# Side-chain replacements in a minibinder against a DUF2007 protein

The site on this DUF2007 domain-containing protein from Pseudomonadota posed a problem of mixed chemistry. Its largely helical surface placed hydrophobic side chains beside acids, amides and arginines, so a binder had to cover the nonpolar parts without stranding polar groups away from water. The structures and changes in binding reported here are computational predictions, not measured results.

Target sequence: MKIVYRAENIIDANLVKGALEIEGITAFVSGEYLTGAAGELPCWNLVAVMVADHDVERAAPIAGRIDLALREQRAQNDGLAGEALPA

Starting binder, 64 residues: QSSSIAKIIRKFIKDIKDMINSGDAIDAREIRYYAAIFKRLTKDNDEEASELISELEDLAARLQ

The binder faced the target with its first and second helices. Each mutant was built on the baseline, meaning the best design up to that point, and compared with it.

## 1. Positions 40 and 41

The first mutant combined R to K at position 40 with L to A at position 41. The binder's R40 had packed against target A69, E72 and Q73, with a salt bridge to E72 and hydrogen bonds to Q73 and Q76. L41 had lain against target R65, I66 and A69, its backbone hydrogen-bonding to R65.

The pair was strongly disfavored by the calculation. No reliable binding pose emerged, and the effects of the two replacements could not be separated.

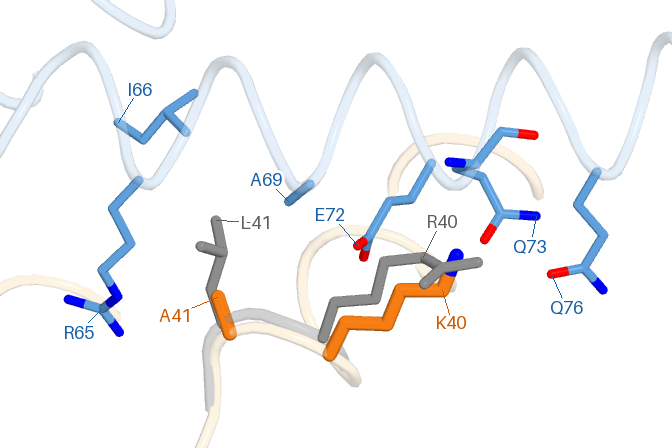
R to K at 40 and L to A at 41, laid onto the earlier pose, with old side chains gray, new ones orange, and target R65, I66, A69, E72, Q73 and Q76 blue. Throughout, dashed lines are the polar contacts of just the one model drawn; the text follows the consensus of the predictions, so the two can differ.

## 2. Positions 12 and 40

F to H at position 12 accompanied R to H at position 40. F12 had only grazed target I11, while R40 had engaged A69, E72, Q73 and Q76.

This mutant underperformed badly in silico and could not be placed on the target with confidence. Histidine lacks arginine's reach and is mostly uncharged, but position 12 may also have contributed.

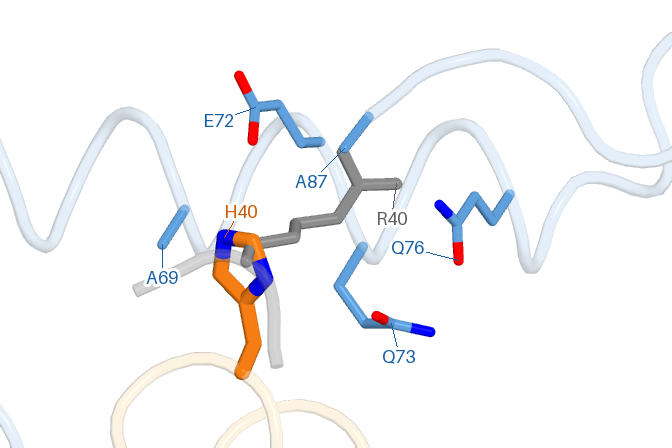
R to H at 40, with target A69, E72, Q73 and Q76.

## 3. Position 7

The replacement was K to H at position 7, in the first helix, where lysine had rested on target I22.

It was predicted to weaken binding. H7 made no steady contact. Elsewhere, the binder's S4 lost its hydrogen bond to target E23 and R40 stopped packing on A69 and E72, although Y33 reached R74. A short, polar ring probably covered I22 less well than lysine's flexible carbon chain.

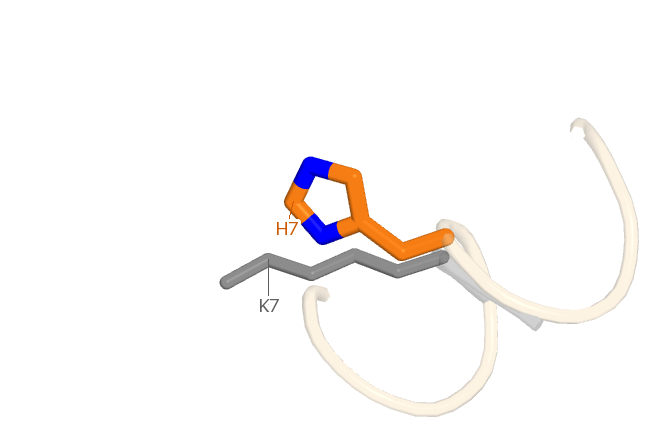
K to H at 7, with the old binder laid onto the new pose.

## 4. Position 33

Y to F at position 33 removed a hydroxyl from a second-helix ring that had packed on target Q73.

The calculation strongly favored this mutant, and it became the baseline. F33 kept Q73 and added target L70 and R74. Without a hydroxyl needing water or a partner, the ring could plausibly settle against the leucine and the nonpolar stems of its neighbors.

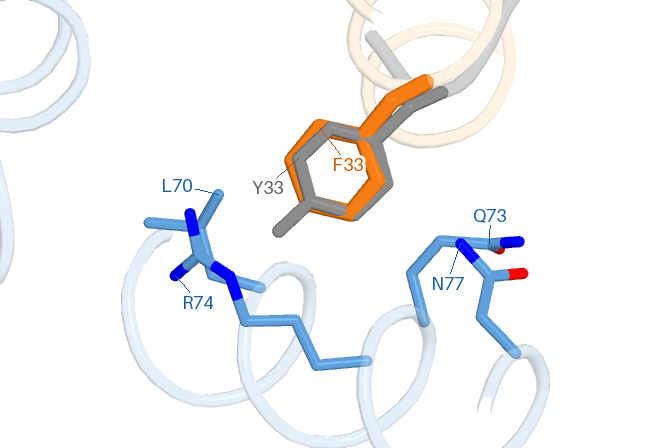
Y to F at 33, with target L70, Q73, R74 and N77.

## 5. Position 40

R to Q at position 40 put a neutral amide in place of the arginine that had engaged target A69, E72, Q73 and Q76.

Binding was predicted to diminish sharply. Q40 retained only the hydrogen bond to Q73. Shorter and uncharged, it could not form a salt bridge with E72, which likely explained part of the loss.

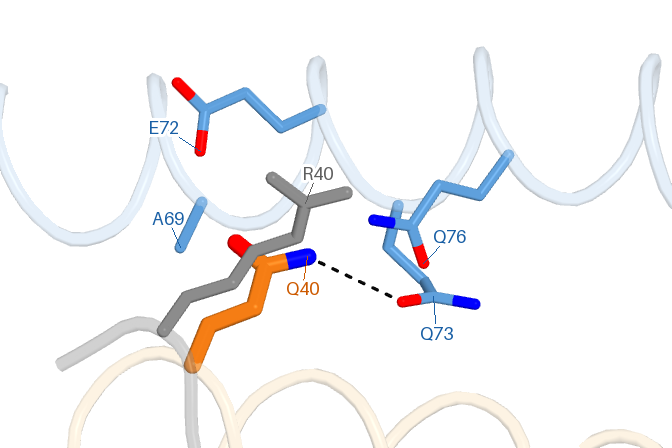
R to Q at 40, with target A69, E72, Q73 and Q76.

## 6. Position 26

I to V at position 26 shortened a binder loop residue that had just brushed target I11.

The mutant was heavily disfavored in the calculation. V26 had no stable target contact. The binder's L41 gained target I66, but S4, K7 and I8 lost E23, I22 and A19, respectively. Such distant changes suggested an indirect effect, perhaps through the binder's own packing.

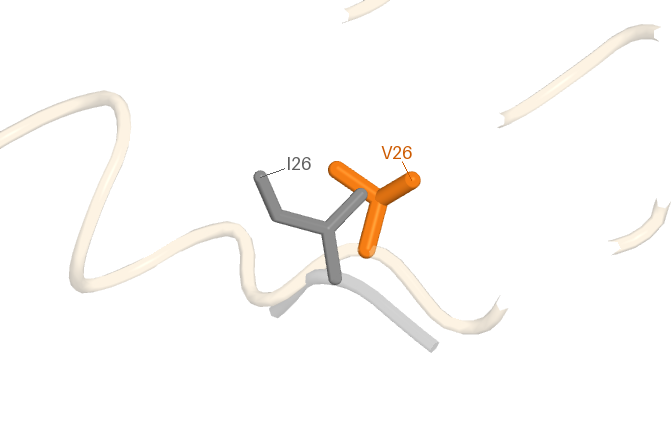
I to V at 26, with the old binder laid onto the new pose.

## 7. Position 40

R to K at position 40 was now made alone. Arginine had supplied the salt bridge to target E72 and hydrogen bonds to Q73 and Q76.

Lysine underperformed the baseline in silico. It packed against A69 and Q73 but made none of those polar links. Positive charge alone seemed insufficient, probably because arginine's broad guanidinium group can serve several partners at once.

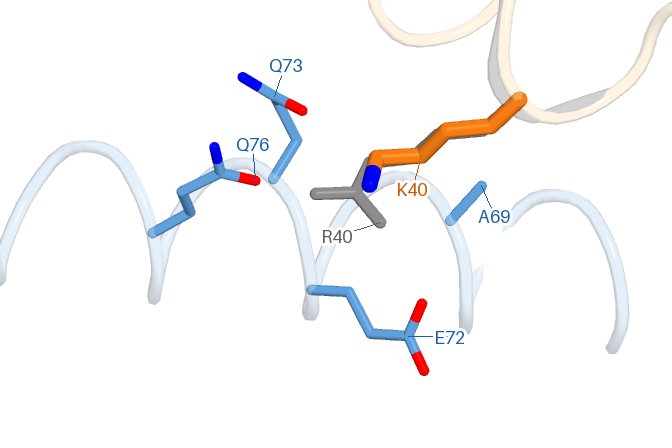
R to K at 40, with target A69, E72, Q73 and Q76.

## 8. Position 40

With R to I at position 40, a branched hydrocarbon replaced the side chain that had spanned target A69, E72, Q73 and Q76.

A large weakening of binding was predicted. I40 made only glancing contact with A69, E72 and Q73. It apparently lacked both the length to pack there and the polar groups to satisfy the acid and amides.

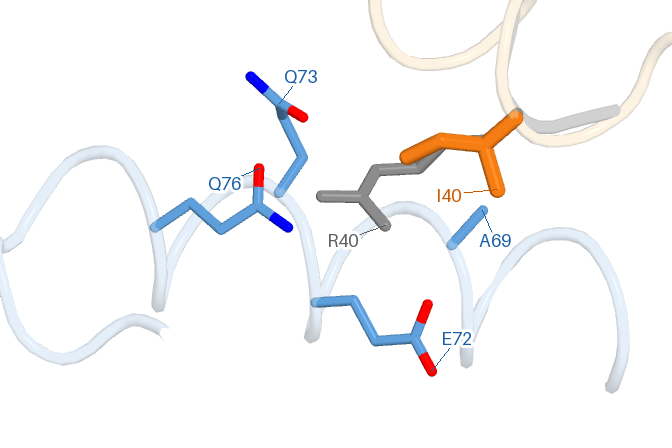
R to I at 40, with target A69, E72, Q73 and Q76.

## 9. Position 33

The replacement was F to L at position 33, where the ring had lain against target L70, Q73 and R74.

The calculation disfavored it by a wide margin. L33 held Q73 and R74 but lost L70. Tyrosine had also missed L70, suggesting that this spot needed both the reach of a ring and a nonpolar tip.

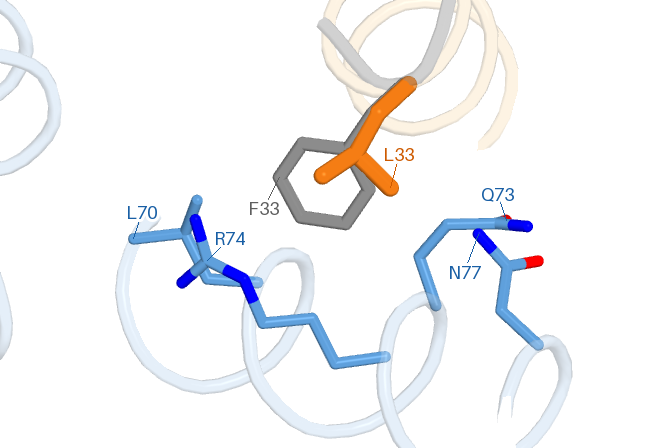
F to L at 33, with target L70, Q73, R74 and N77.

## 10. Position 41

L to T at position 41 changed a leucine that, in this baseline, had packed on target A69.

Threonine was predicted to diminish binding. It made no lasting contact, and the binder's A36 lost target Q73 while R40 lost its packing on A69 and E72, although Y34 gained L70. A short, polar, beta-branched residue probably supported this stretch of helix poorly.

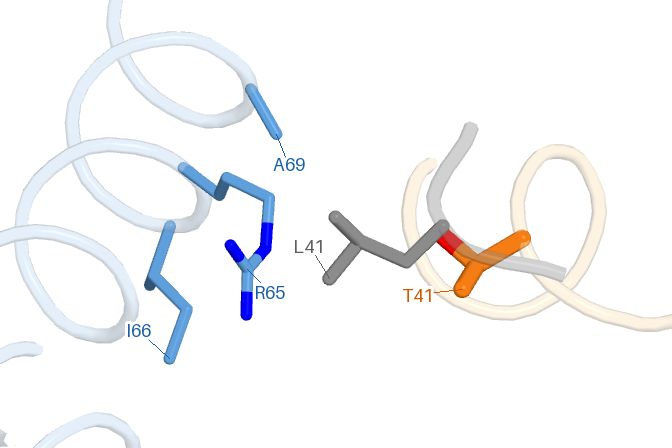
L to T at 41, with target R65, I66 and A69.

## 11. Position 8

I to F at position 8 enlarged a first-helix side chain that had touched target A19 and I22.

The mutant fell far below the baseline in silico. F8 lay against target N14, L15 and G18 instead. The binder's S4 traded its E23 hydrogen bond for packing on I22, K7 lost I22, and L41 shifted from A69 to I66. The ring seemed too bulky for the original spot and may have displaced the helix.

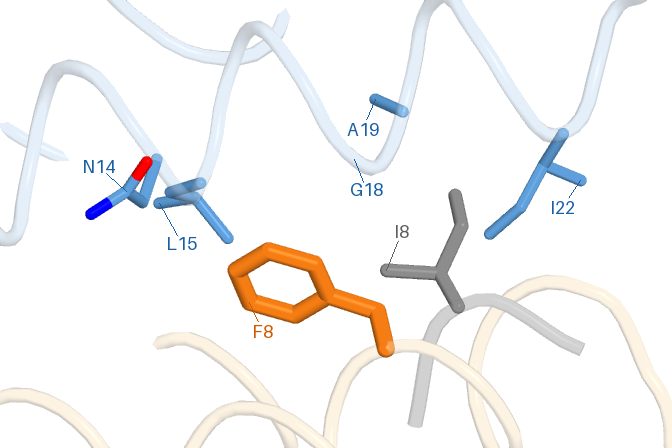
I to F at 8, with target N14, L15, G18, A19 and I22.

## 12. Position 26

I to L at position 26 moved the branch point of the loop residue that had skimmed target I11.

Predicted binding was essentially unchanged, and isoleucine stayed. Like valine, L26 had no steady target contact, so that touch could not explain their different outcomes. Side-chain volume, which leucine preserved, may have mattered within the binder.

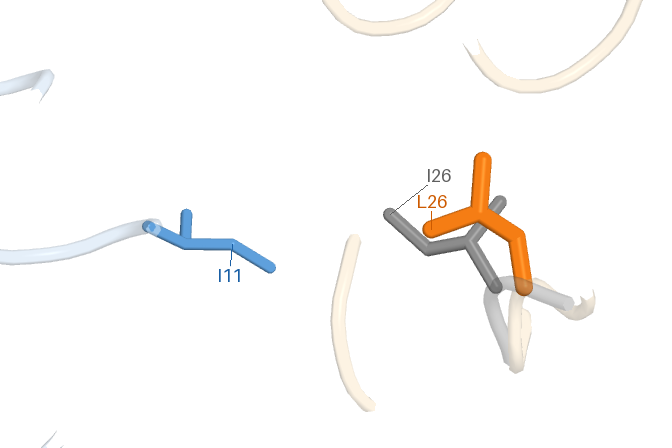
I to L at 26, with target I11.

## 13. Positions 19 and 36

This mutant joined M to V at position 19 with A to Y at position 36. M19 had lightly touched target I11, and A36 had packed on Q73.

Together they were strongly disfavored by the calculation, leaving no dependable pose. Tyrosine might have crowded Q73, or valine might have disturbed the first helix, but neither was tested alone.

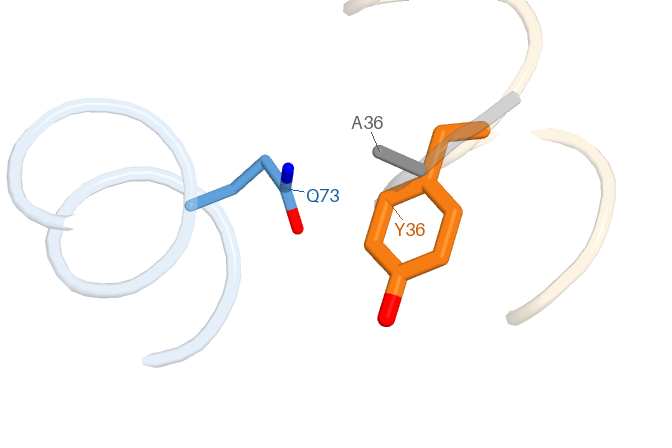
A to Y at 36, with target Q73.

## 14. Position 34

Y to H at position 34 altered a residue that had packed on target I11 and L15 and hydrogen-bonded to D12.

The replacement was predicted to weaken binding greatly. H34 kept I11 and the D12 bond but lost L15, while the binder's R40 lost A69. The hydrogen bond was therefore not enough, and tyrosine's larger, less polar ring probably mattered too.

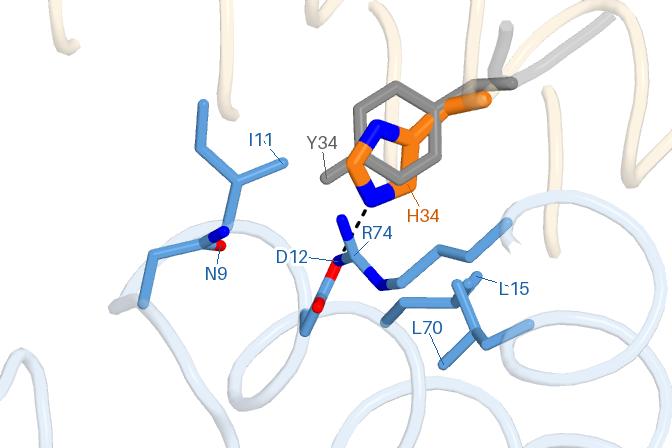
Y to H at 34, with target N9, I11, D12, L15, L70 and R74.

## 15. Position 8

I to L at position 8 reshaped the side chain resting on target A19 and I22 without changing its size.

Leucine outperformed isoleucine in silico and entered the baseline. L8 kept both partners and added target L15 and G18. Branching farther from the backbone likely let it spread over the shallow patch around the glycine and alanine without phenylalanine's bulk.

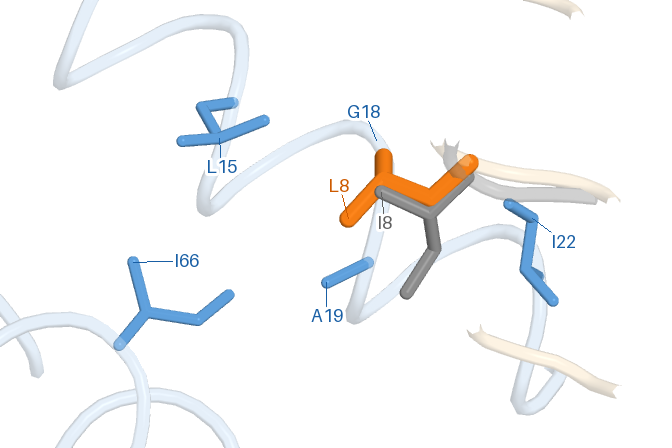
I to L at 8, with target L15, G18, A19, I22 and I66.

## 16. Positions 11 and 37

K to R at position 11 came with I to V at position 37. K11 had made no regular target contact, whereas I37 had packed on target A69, L70 and Q73.

The pair was predicted to boost binding, and both were carried forward. R11 lay on target G18 and formed a salt bridge with E21. V37 kept isoleucine's partners, and the binder's Y34 gained L70. The salt bridge was one plausible cause and a closer fit around valine another, so neither replacement could be credited individually.

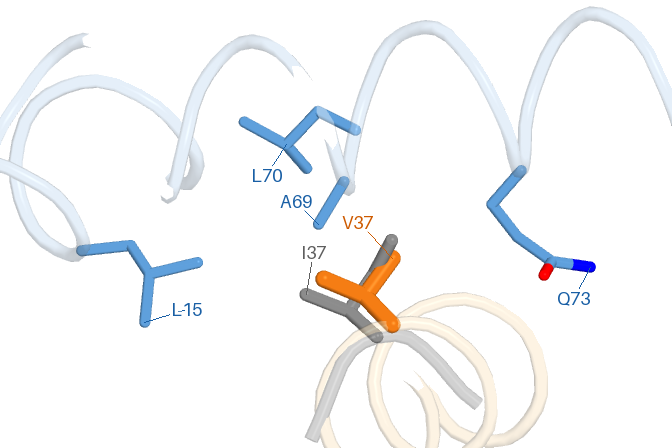
I to V at 37, with target L15, A69, L70 and Q73.

## 17. Position 38

F to Y at position 38 added a hydroxyl to a ring that had packed on target L15.

This was disfavored by the calculation. Y38 still touched L15, so the contacts did not explain the decline. Placing a hydroxyl in nonpolar surroundings may have carried a cost.

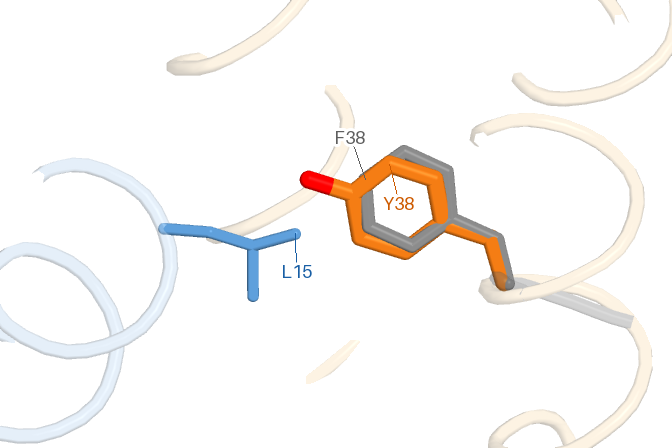
F to Y at 38, with target L15.

## 18. Position 7

K to M at position 7 removed the charge from the chain lying on target I22.

The calculation showed no clear preference, and lysine was retained. M7 also packed on I22. Set beside the histidine result, this suggested that a long, flexible chain mattered more here than charge.

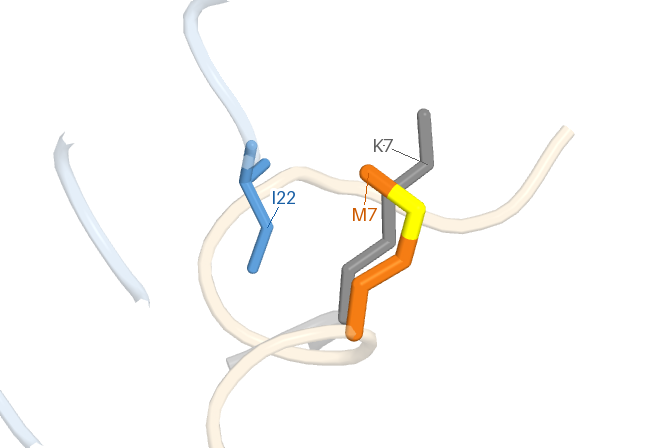
K to M at 7, with target I22.

## 19. Position 41

The replacement was L to M at position 41. In this baseline, leucine had packed on target R65, I66 and A69, with a backbone hydrogen bond to R65.

The mutant performed about equally in silico, so leucine remained. M41 kept I66 and A69 but lost R65. Given threonine's result, a sizable nonpolar side chain seemed more important than the R65 bond.

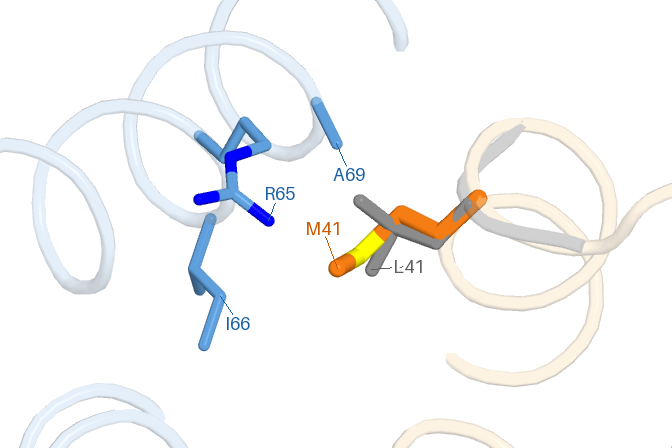
L to M at 41, with target R65, I66 and A69.

## What the predictions favor

The best design was mutant 16, which carried L8, R11, F33 and V37. It far outperformed the starting binder in silico, and its interface was predicted with confidence.

Final sequence: QSSSIAKLIRRFIKDIKDMINSGDAIDAREIRFYAAVFKRLTKDNDEEASELISELEDLAARLQ

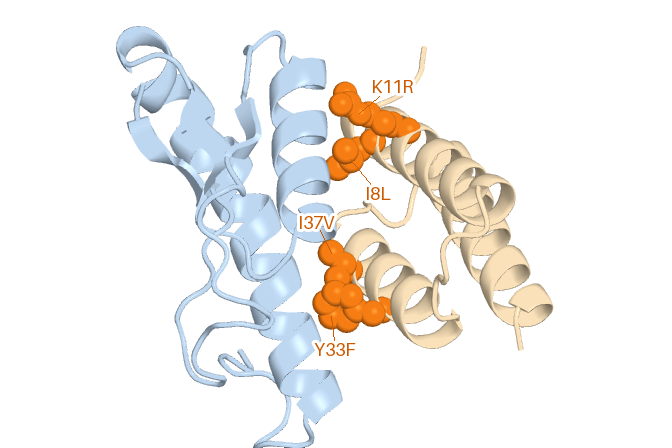
The final complex, with the target pale blue, the binder pale orange, and side chains that differ from the start as orange spheres.

On the binder's second helix, the predictions favored phenylalanine at 33 against target L70, Q73 and R74, and tyrosine at 34 for nonpolar packing together with the D12 hydrogen bond. They favored arginine at 40 for target E72, Q73 and Q76, phenylalanine at 38 against L15, and leucine or methionine at 41 against I66 and A69.

On the first helix, they favored leucine at 8 across target L15, G18, A19 and I22, with a long, flexible chain at 7 beside I22. R11, paired with target E21, and V37, on the second helix, were supported only in combination.

The changes to avoid, by these predictions, were hydroxyls on the rings at 33 and 38, smaller side chains at 26, 33, 34 and 41, histidine at 7, a bulky ring at 8, and every tested substitute for arginine at 40.